# Antibody swaps against methylmalonyl-CoA epimerase

The target is methylmalonyl-CoA epimerase from Chlorobiales: MLVRIDHVAIAVRSIDAALATFSQLLGTEVLRITIEELPQHHVRVAFLSLGETRIEFLEPLSAQSPVAKFLDKHGEGLHHLAFASTNLEQDLHAAQKHGFQALSAPMRGAEQALVSFLHPKDLHGVLVELLEKAKPDLPPTA

The starting antibody Fv, with heavy (HC) and light (LC) chains each numbered sequentially: VH: QVQLVQSGAEMKKPGASVKVSCKASGYISLFQLIHWVRQAPGQGLEWMGWILLYNGETNYAQKFQDWVTMTRDTSINTAYMELRLRSDDTAVYYCAREVRRYDGISLEDWGQGTLVTVSS VL: DIQMTQSPSFLSASVGDRVTITCRASQGISNNLAWYQQKPGKAPKLLIYAASNLQRGVPSRFGGSGSGTEFTLTISSLQPEDFATYYCQQYRNLPWTFGPGTKVEIK

Every structure and binding outcome described here is computed rather than measured.

## Trial 1

Are HC G104V and LC S30Y likely to strengthen binding?

Result: No, they are predicted to weaken it, so the starting design remains the incumbent. In CDR-L1, LC Y30 rests against target L138 and P139 but gives up serine's hydrogen bond to target D137. HC V104 finds no steady partner. Hydrogen bonds from HC Y102 and LC N32 to the target backbone also disappear, as does HC I105's packing, which together may outweigh the new contact.

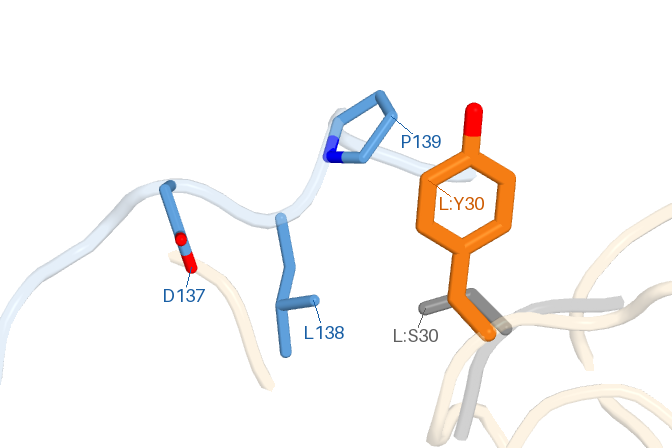
LC S30Y near target D137, L138 and P139, with the old side chain gray, the new one orange and target residues blue. Each close-up shows one of several predicted models, with close polar atoms joined by dashes; the discussion ignores those that don't recur across predictions.

## Trial 2

How would you characterise the impact of HC E57K and Y102E on the bound state?

Result: The modelled bound state is stabilised, and this design becomes the incumbent. In CDR-H2, HC K57 brushes target E29, plausibly a better charge match than glutamate. In CDR-H3, HC residue 102 leaves target E111 and grazes target S49 and R54. The pose shifts, bringing HC L52 against target E29 and moving HC Q32 from target I35 to I33. Neither swap can be credited alone.

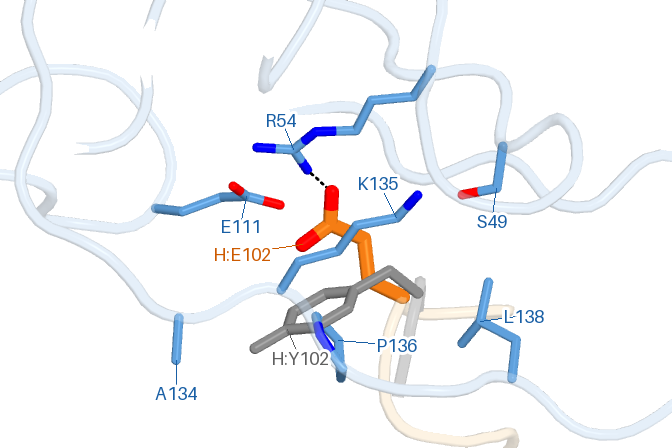
HC Y102E near target S49, R54 and E111, with the old binder laid onto the new pose.

## Trial 3

What does HC D103E do to affinity for the target?

Result: It leaves predicted affinity about unchanged, and the incumbent stays. Neither acid makes steady target contact from this CDR-H3 position, so the extra length apparently has little to act on.

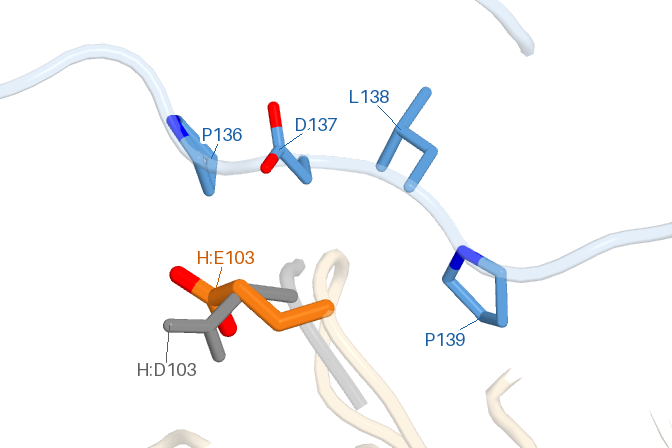
HC D103E with target P136, D137, L138 and P139.

## Trial 4

True or false: HC S29R and R100I would boost affinity.

Result: False; predicted affinity falls sharply, and the variant cannot be placed reliably. In the incumbent, HC S29 in CDR-H1 hydrogen-bonds to target D16 and lies against target I35. HC R100 leans on target V30 and R32 despite sharing the latter's charge. Either swap could disrupt these contacts.

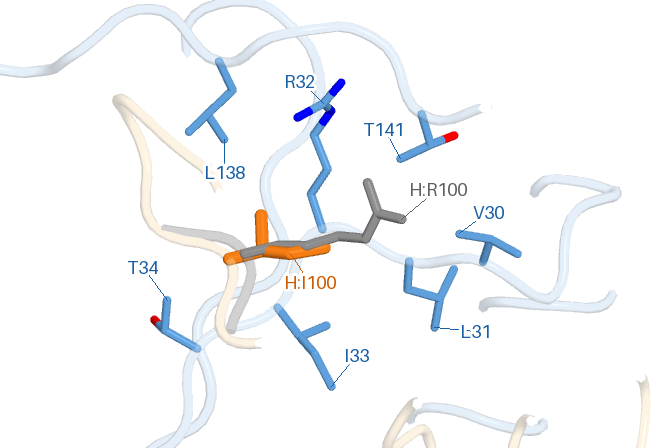
HC R100I laid onto the incumbent's pose, near target V30, R32 and I33.

## Trial 5

If we introduce HC Y27R and N55F, should we expect the binder to improve?

Result: No, expect a steep decline. The swaps remove a CDR-H1 ring that covers target I35 and R44, and a CDR-H2 hydrogen bond to target E29. Arginine beside target R44 might be repelled, but without a dependable pose this is conjecture.

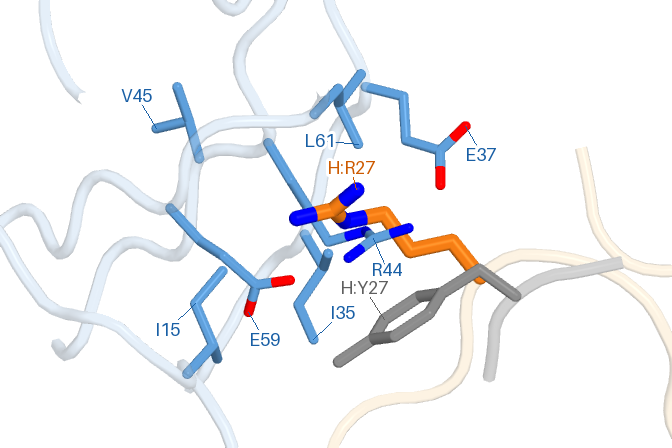
HC Y27R laid onto the incumbent's pose, near target I35 and R44.

## Trial 6

Gain, loss or no change from HC L30D and R100M?

Result: A large predicted loss. HC D30 keeps the backbone hydrogen bond to target D16 but replaces leucine's packing with a like charge. HC M100 removes the like-charge pairing with target R32 and forms a backbone hydrogen bond with target I33, yet loses target V30. Repulsion between the aspartates is a plausible cause, though losing arginine may also matter.

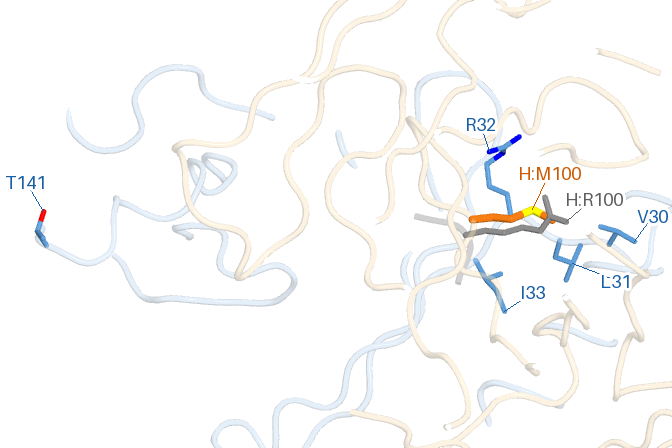
HC R100M near target V30, R32 and I33.

## Trial 7

Is HC I105T likely to strengthen binding?

Result: Yes, stronger binding is predicted, and the swap joins the incumbent. In CDR-H3, HC I105 only grazes target R32, and the smaller, more polar threonine has no steady contact. The contacts do not explain the gain.

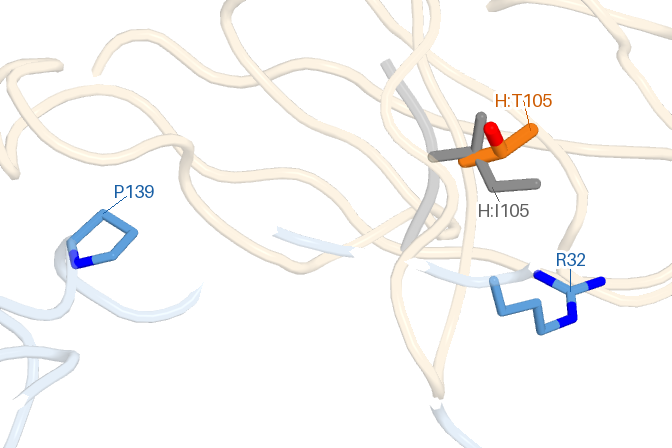
HC I105T with target R32 and P139.

## Trial 8

How does HC Y27H affect the bound state?

Result: The modelled bound state is strongly destabilised. Histidine hydrogen-bonds to target R44 and E59, but in a different pose that lacks tyrosine's contact with target I35. This suggests that the larger ring's packing is worth more here than added polar bonds.

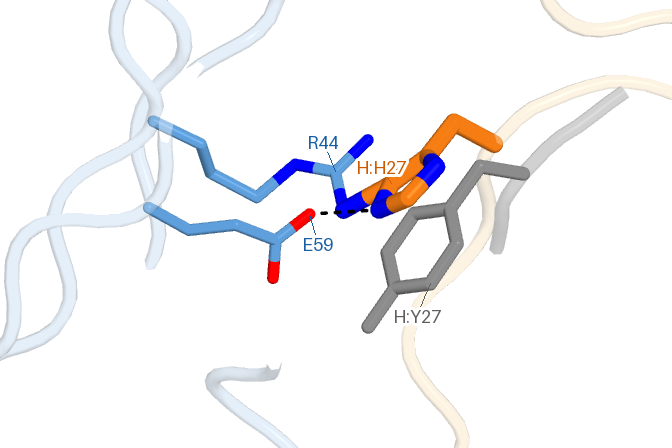
HC Y27H near target R44 and E59, with the old binder laid onto the new pose.

## Trial 9

What do HC F31W, I34M and V99I do to affinity?

Result: They lower predicted affinity greatly. HC F31 sits against nonpolar target L19, A20 and L31. Tryptophan keeps these and spreads to target D16, S23 and E29. HC M34 has no steady contact, and HC I99 only skims target T34. Even new salt bridges, HC K57 to target E29 and LC R56 to target E36, do not compensate. Tryptophan may be too bulky, but the contacts give no clear explanation.

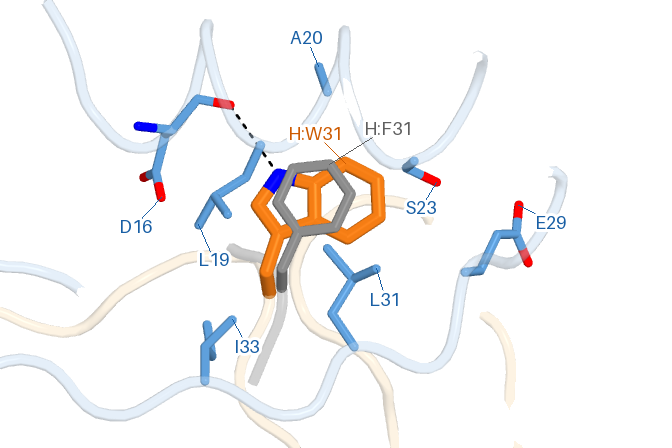
HC F31W near target D16, L19, A20 and L31.

## Trial 10

True or false: HC L52Y and K57R would raise affinity.

Result: False; computed affinity drops a long way. Both CDR-H2 swaps engage target E29: HC Y52 keeps leucine's packing and adds a hydrogen bond to its backbone, while HC R57 turns a glancing contact into a salt bridge. These look favourable and leave the drop unexplained, although two larger side chains may crowd one site.

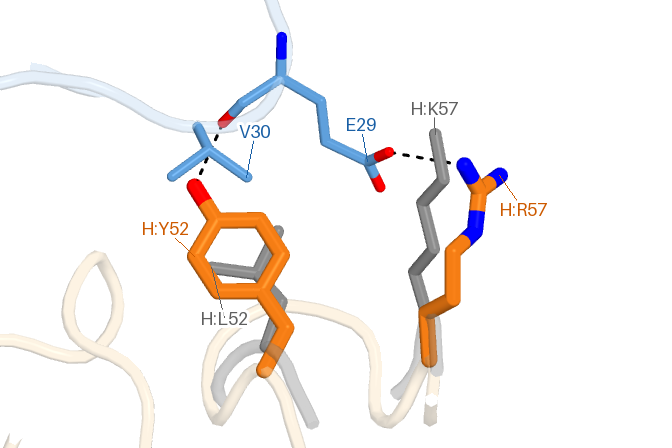
HC L52Y and K57R near target E29 and V30.

## Trial 11

Should we expect HC S29K and E102V to improve the binder?

Result: No, expect a severe decline, with no trustworthy pose. The swaps remove the serine that hydrogen-bonds to target D16 and the glutamate that now forms a salt bridge with target K133. Both long, basic replacements for HC S29 accompany large losses, suggesting limited room, but neither is tested alone.

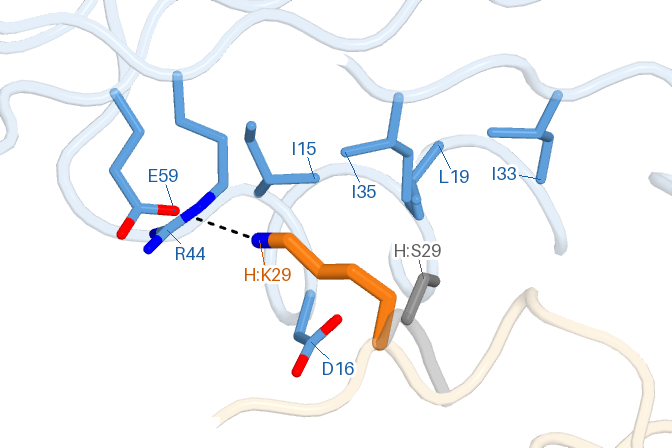
HC S29K near target D16, I33 and I35.

## Trial 12

Gain, loss or no change from HC I28A, N55Y and V99I?

Result: A predicted gain, and all three enter the incumbent. HC Y55 trades asparagine's hydrogen bond to target E29 for packing against it, and hydrogen-bonds to S23 on the target helix. HC K57 gains a salt bridge to target E29. HC A28 loses a faint contact with target D16, HC L30 stops packing there, and HC I99 remains marginal. The contacts point towards tyrosine, but its contribution is not isolated.

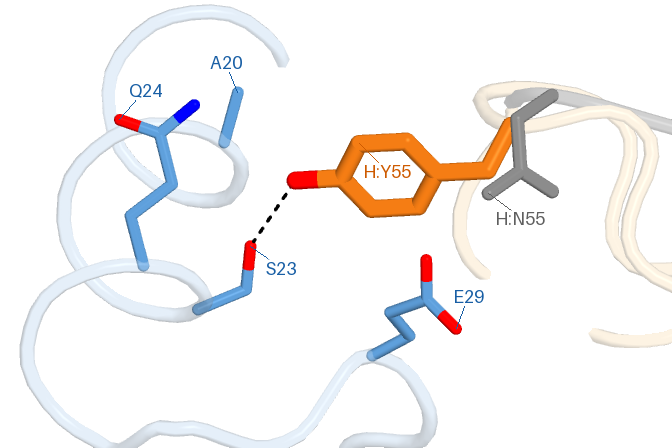
HC N55Y near target S23 and E29.

## Trial 13

How would you characterise the effect of HC F31S on the bound state?

Result: The predicted bound state is greatly destabilised, and no reliable arrangement emerges. Phenylalanine spans target D16, L19, A20 and L31, where helix meets strand. Small, polar serine presumably cannot fill this largely hydrophobic patch.

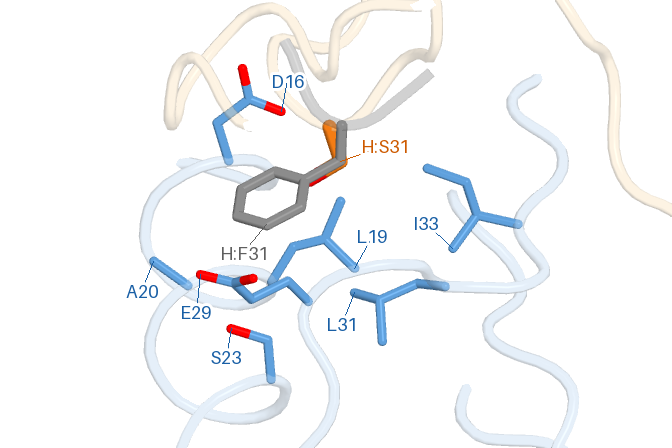
HC F31S laid onto the incumbent's pose, near target L19, A20 and L31.

## Trial 14

What do HC R100W and E102Y do to affinity?

Result: They lower predicted affinity. HC W100 retains target R32 and I33 and adds hydrogen bonds to target T34 and S49, but loses target V30. HC Y102 settles against target K133, which glutamate only brushes in this incumbent. Between them, HC R101 loses its backbone hydrogen bond to target R32 and its packing against target T34, so the rings may displace the loop.

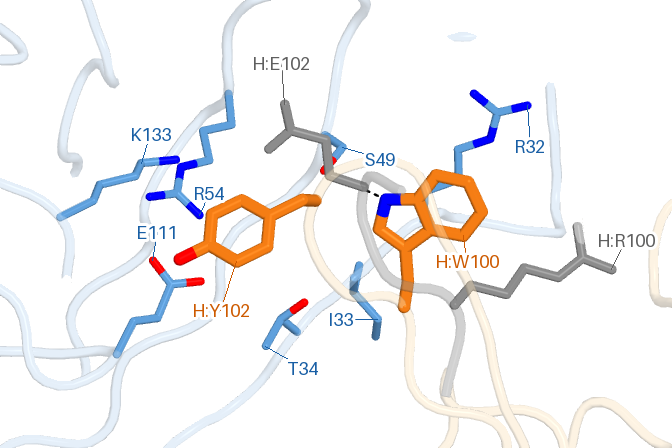
HC R100W and E102Y near target R32, I33, S49 and K133.

## Trial 15

True or false: HC A28S, Y55N and K57E would boost affinity.

Result: False; predicted affinity goes down. Restoring the original CDR-H2 residues removes the hydrogen bond to target S23 and the salt bridge to target E29, leaving light contacts at both positions. HC residue 28 has no steady contact either way, so the CDR-H2 pair is the likelier cause.

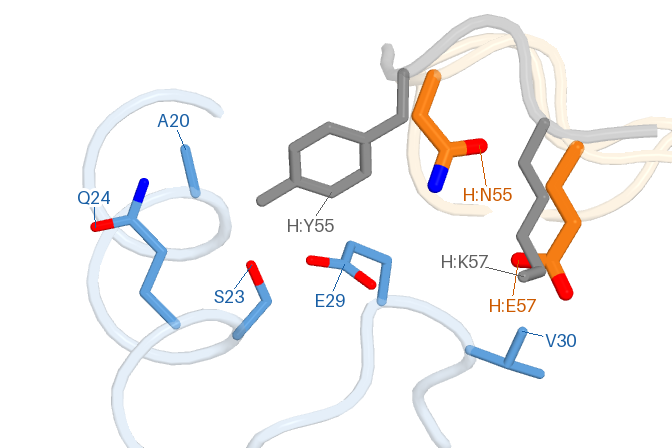
HC Y55N and K57E near target S23, E29 and V30.

## Trial 16

If we introduce HC Q32V, should we expect improvement?

Result: No, expect a large decline. In CDR-H1, HC Q32 lies against target I33, which the shorter, branched valine apparently cannot reach. A new contact between HC S29 and target I35 does not make up for it.

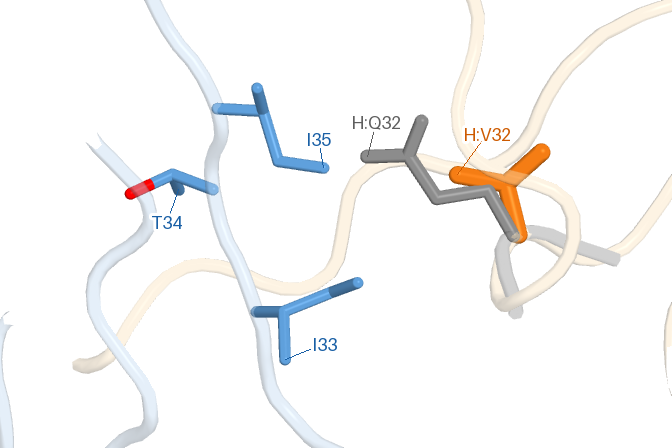
HC Q32V near target I33, T34 and I35.

## Trial 17

Gain, loss or no change from HC Y27E, F31S and R101K?

Result: A large predicted loss, with the binder's placement uncertain. CDR-H1 loses one ring against target I35 and R44 and another against target L19, A20 and L31. HC R101, which contacts target R32 and T34, changes too. HC F31S alone causes a large loss, so the other swaps cannot be judged.

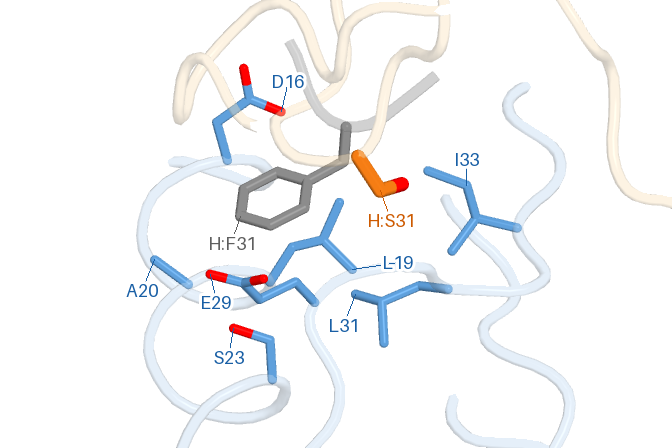
HC F31S laid onto the incumbent's pose, near target D16, L19, A20 and L31.

## What this target wants

The best design comes from trial 12 and is predicted to bind far better than the start. It carries HC I28A, N55Y, E57K, V99I, Y102E and I105T, with LC unchanged.

Its sequence: VH: QVQLVQSGAEMKKPGASVKVSCKASGYASLFQLIHWVRQAPGQGLEWMGWILLYYGKTNYAQKFQDWVTMTRDTSINTAYMELRLRSDDTAVYYCAREIRREDGTSLEDWGQGTLVTVSS VL: DIQMTQSPSFLSASVGDRVTITCRASQGISNNLAWYQQKPGKAPKLLIYAASNLQRGVPSRFGGSGSGTEFTLTISSLQPEDFATYYCQQYRNLPWTFGPGTKVEIK

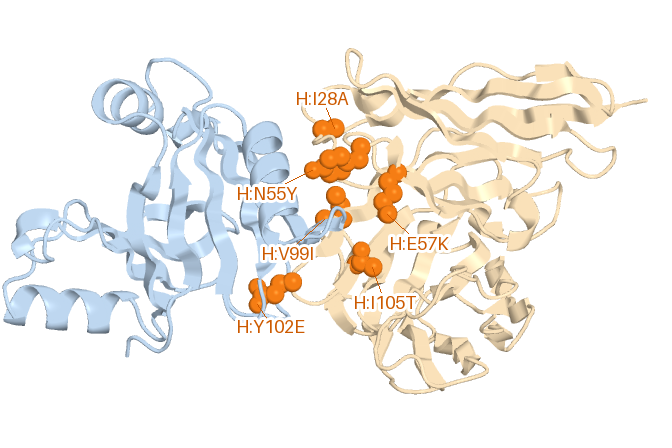
The final complex, with the target pale blue, the binder pale orange and side chains that differ from the start as orange spheres.

The predictions favour a heavy-chain interface across a target helix and its neighbouring strands. Single swaps support keeping HC Y27 against target I35 and R44, HC F31 on the hydrophobic patch of target L19, A20 and L31, and the long HC Q32 against target I33. Smaller replacements cost heavily at each.

Grouped swaps give more tentative guidance. Beside target D16, the predictions favour small, polar HC S29 and uncharged HC L30. Around target E29 and S23, they favour HC L52 for packing, HC Y55 for its ring and hydroxyl, and HC K57 for its positive charge. HC R100 and R101 hold the target strand from V30 to T34 through packing and backbone hydrogen bonds.

The predictions argue against long basic residues at HC 29, acids at HC 30 or 57, and hydrophobic replacements for HC R100. Variants with extra bulk at HC 31, or at HC 52 and 57 together, also fare much worse despite making new contacts.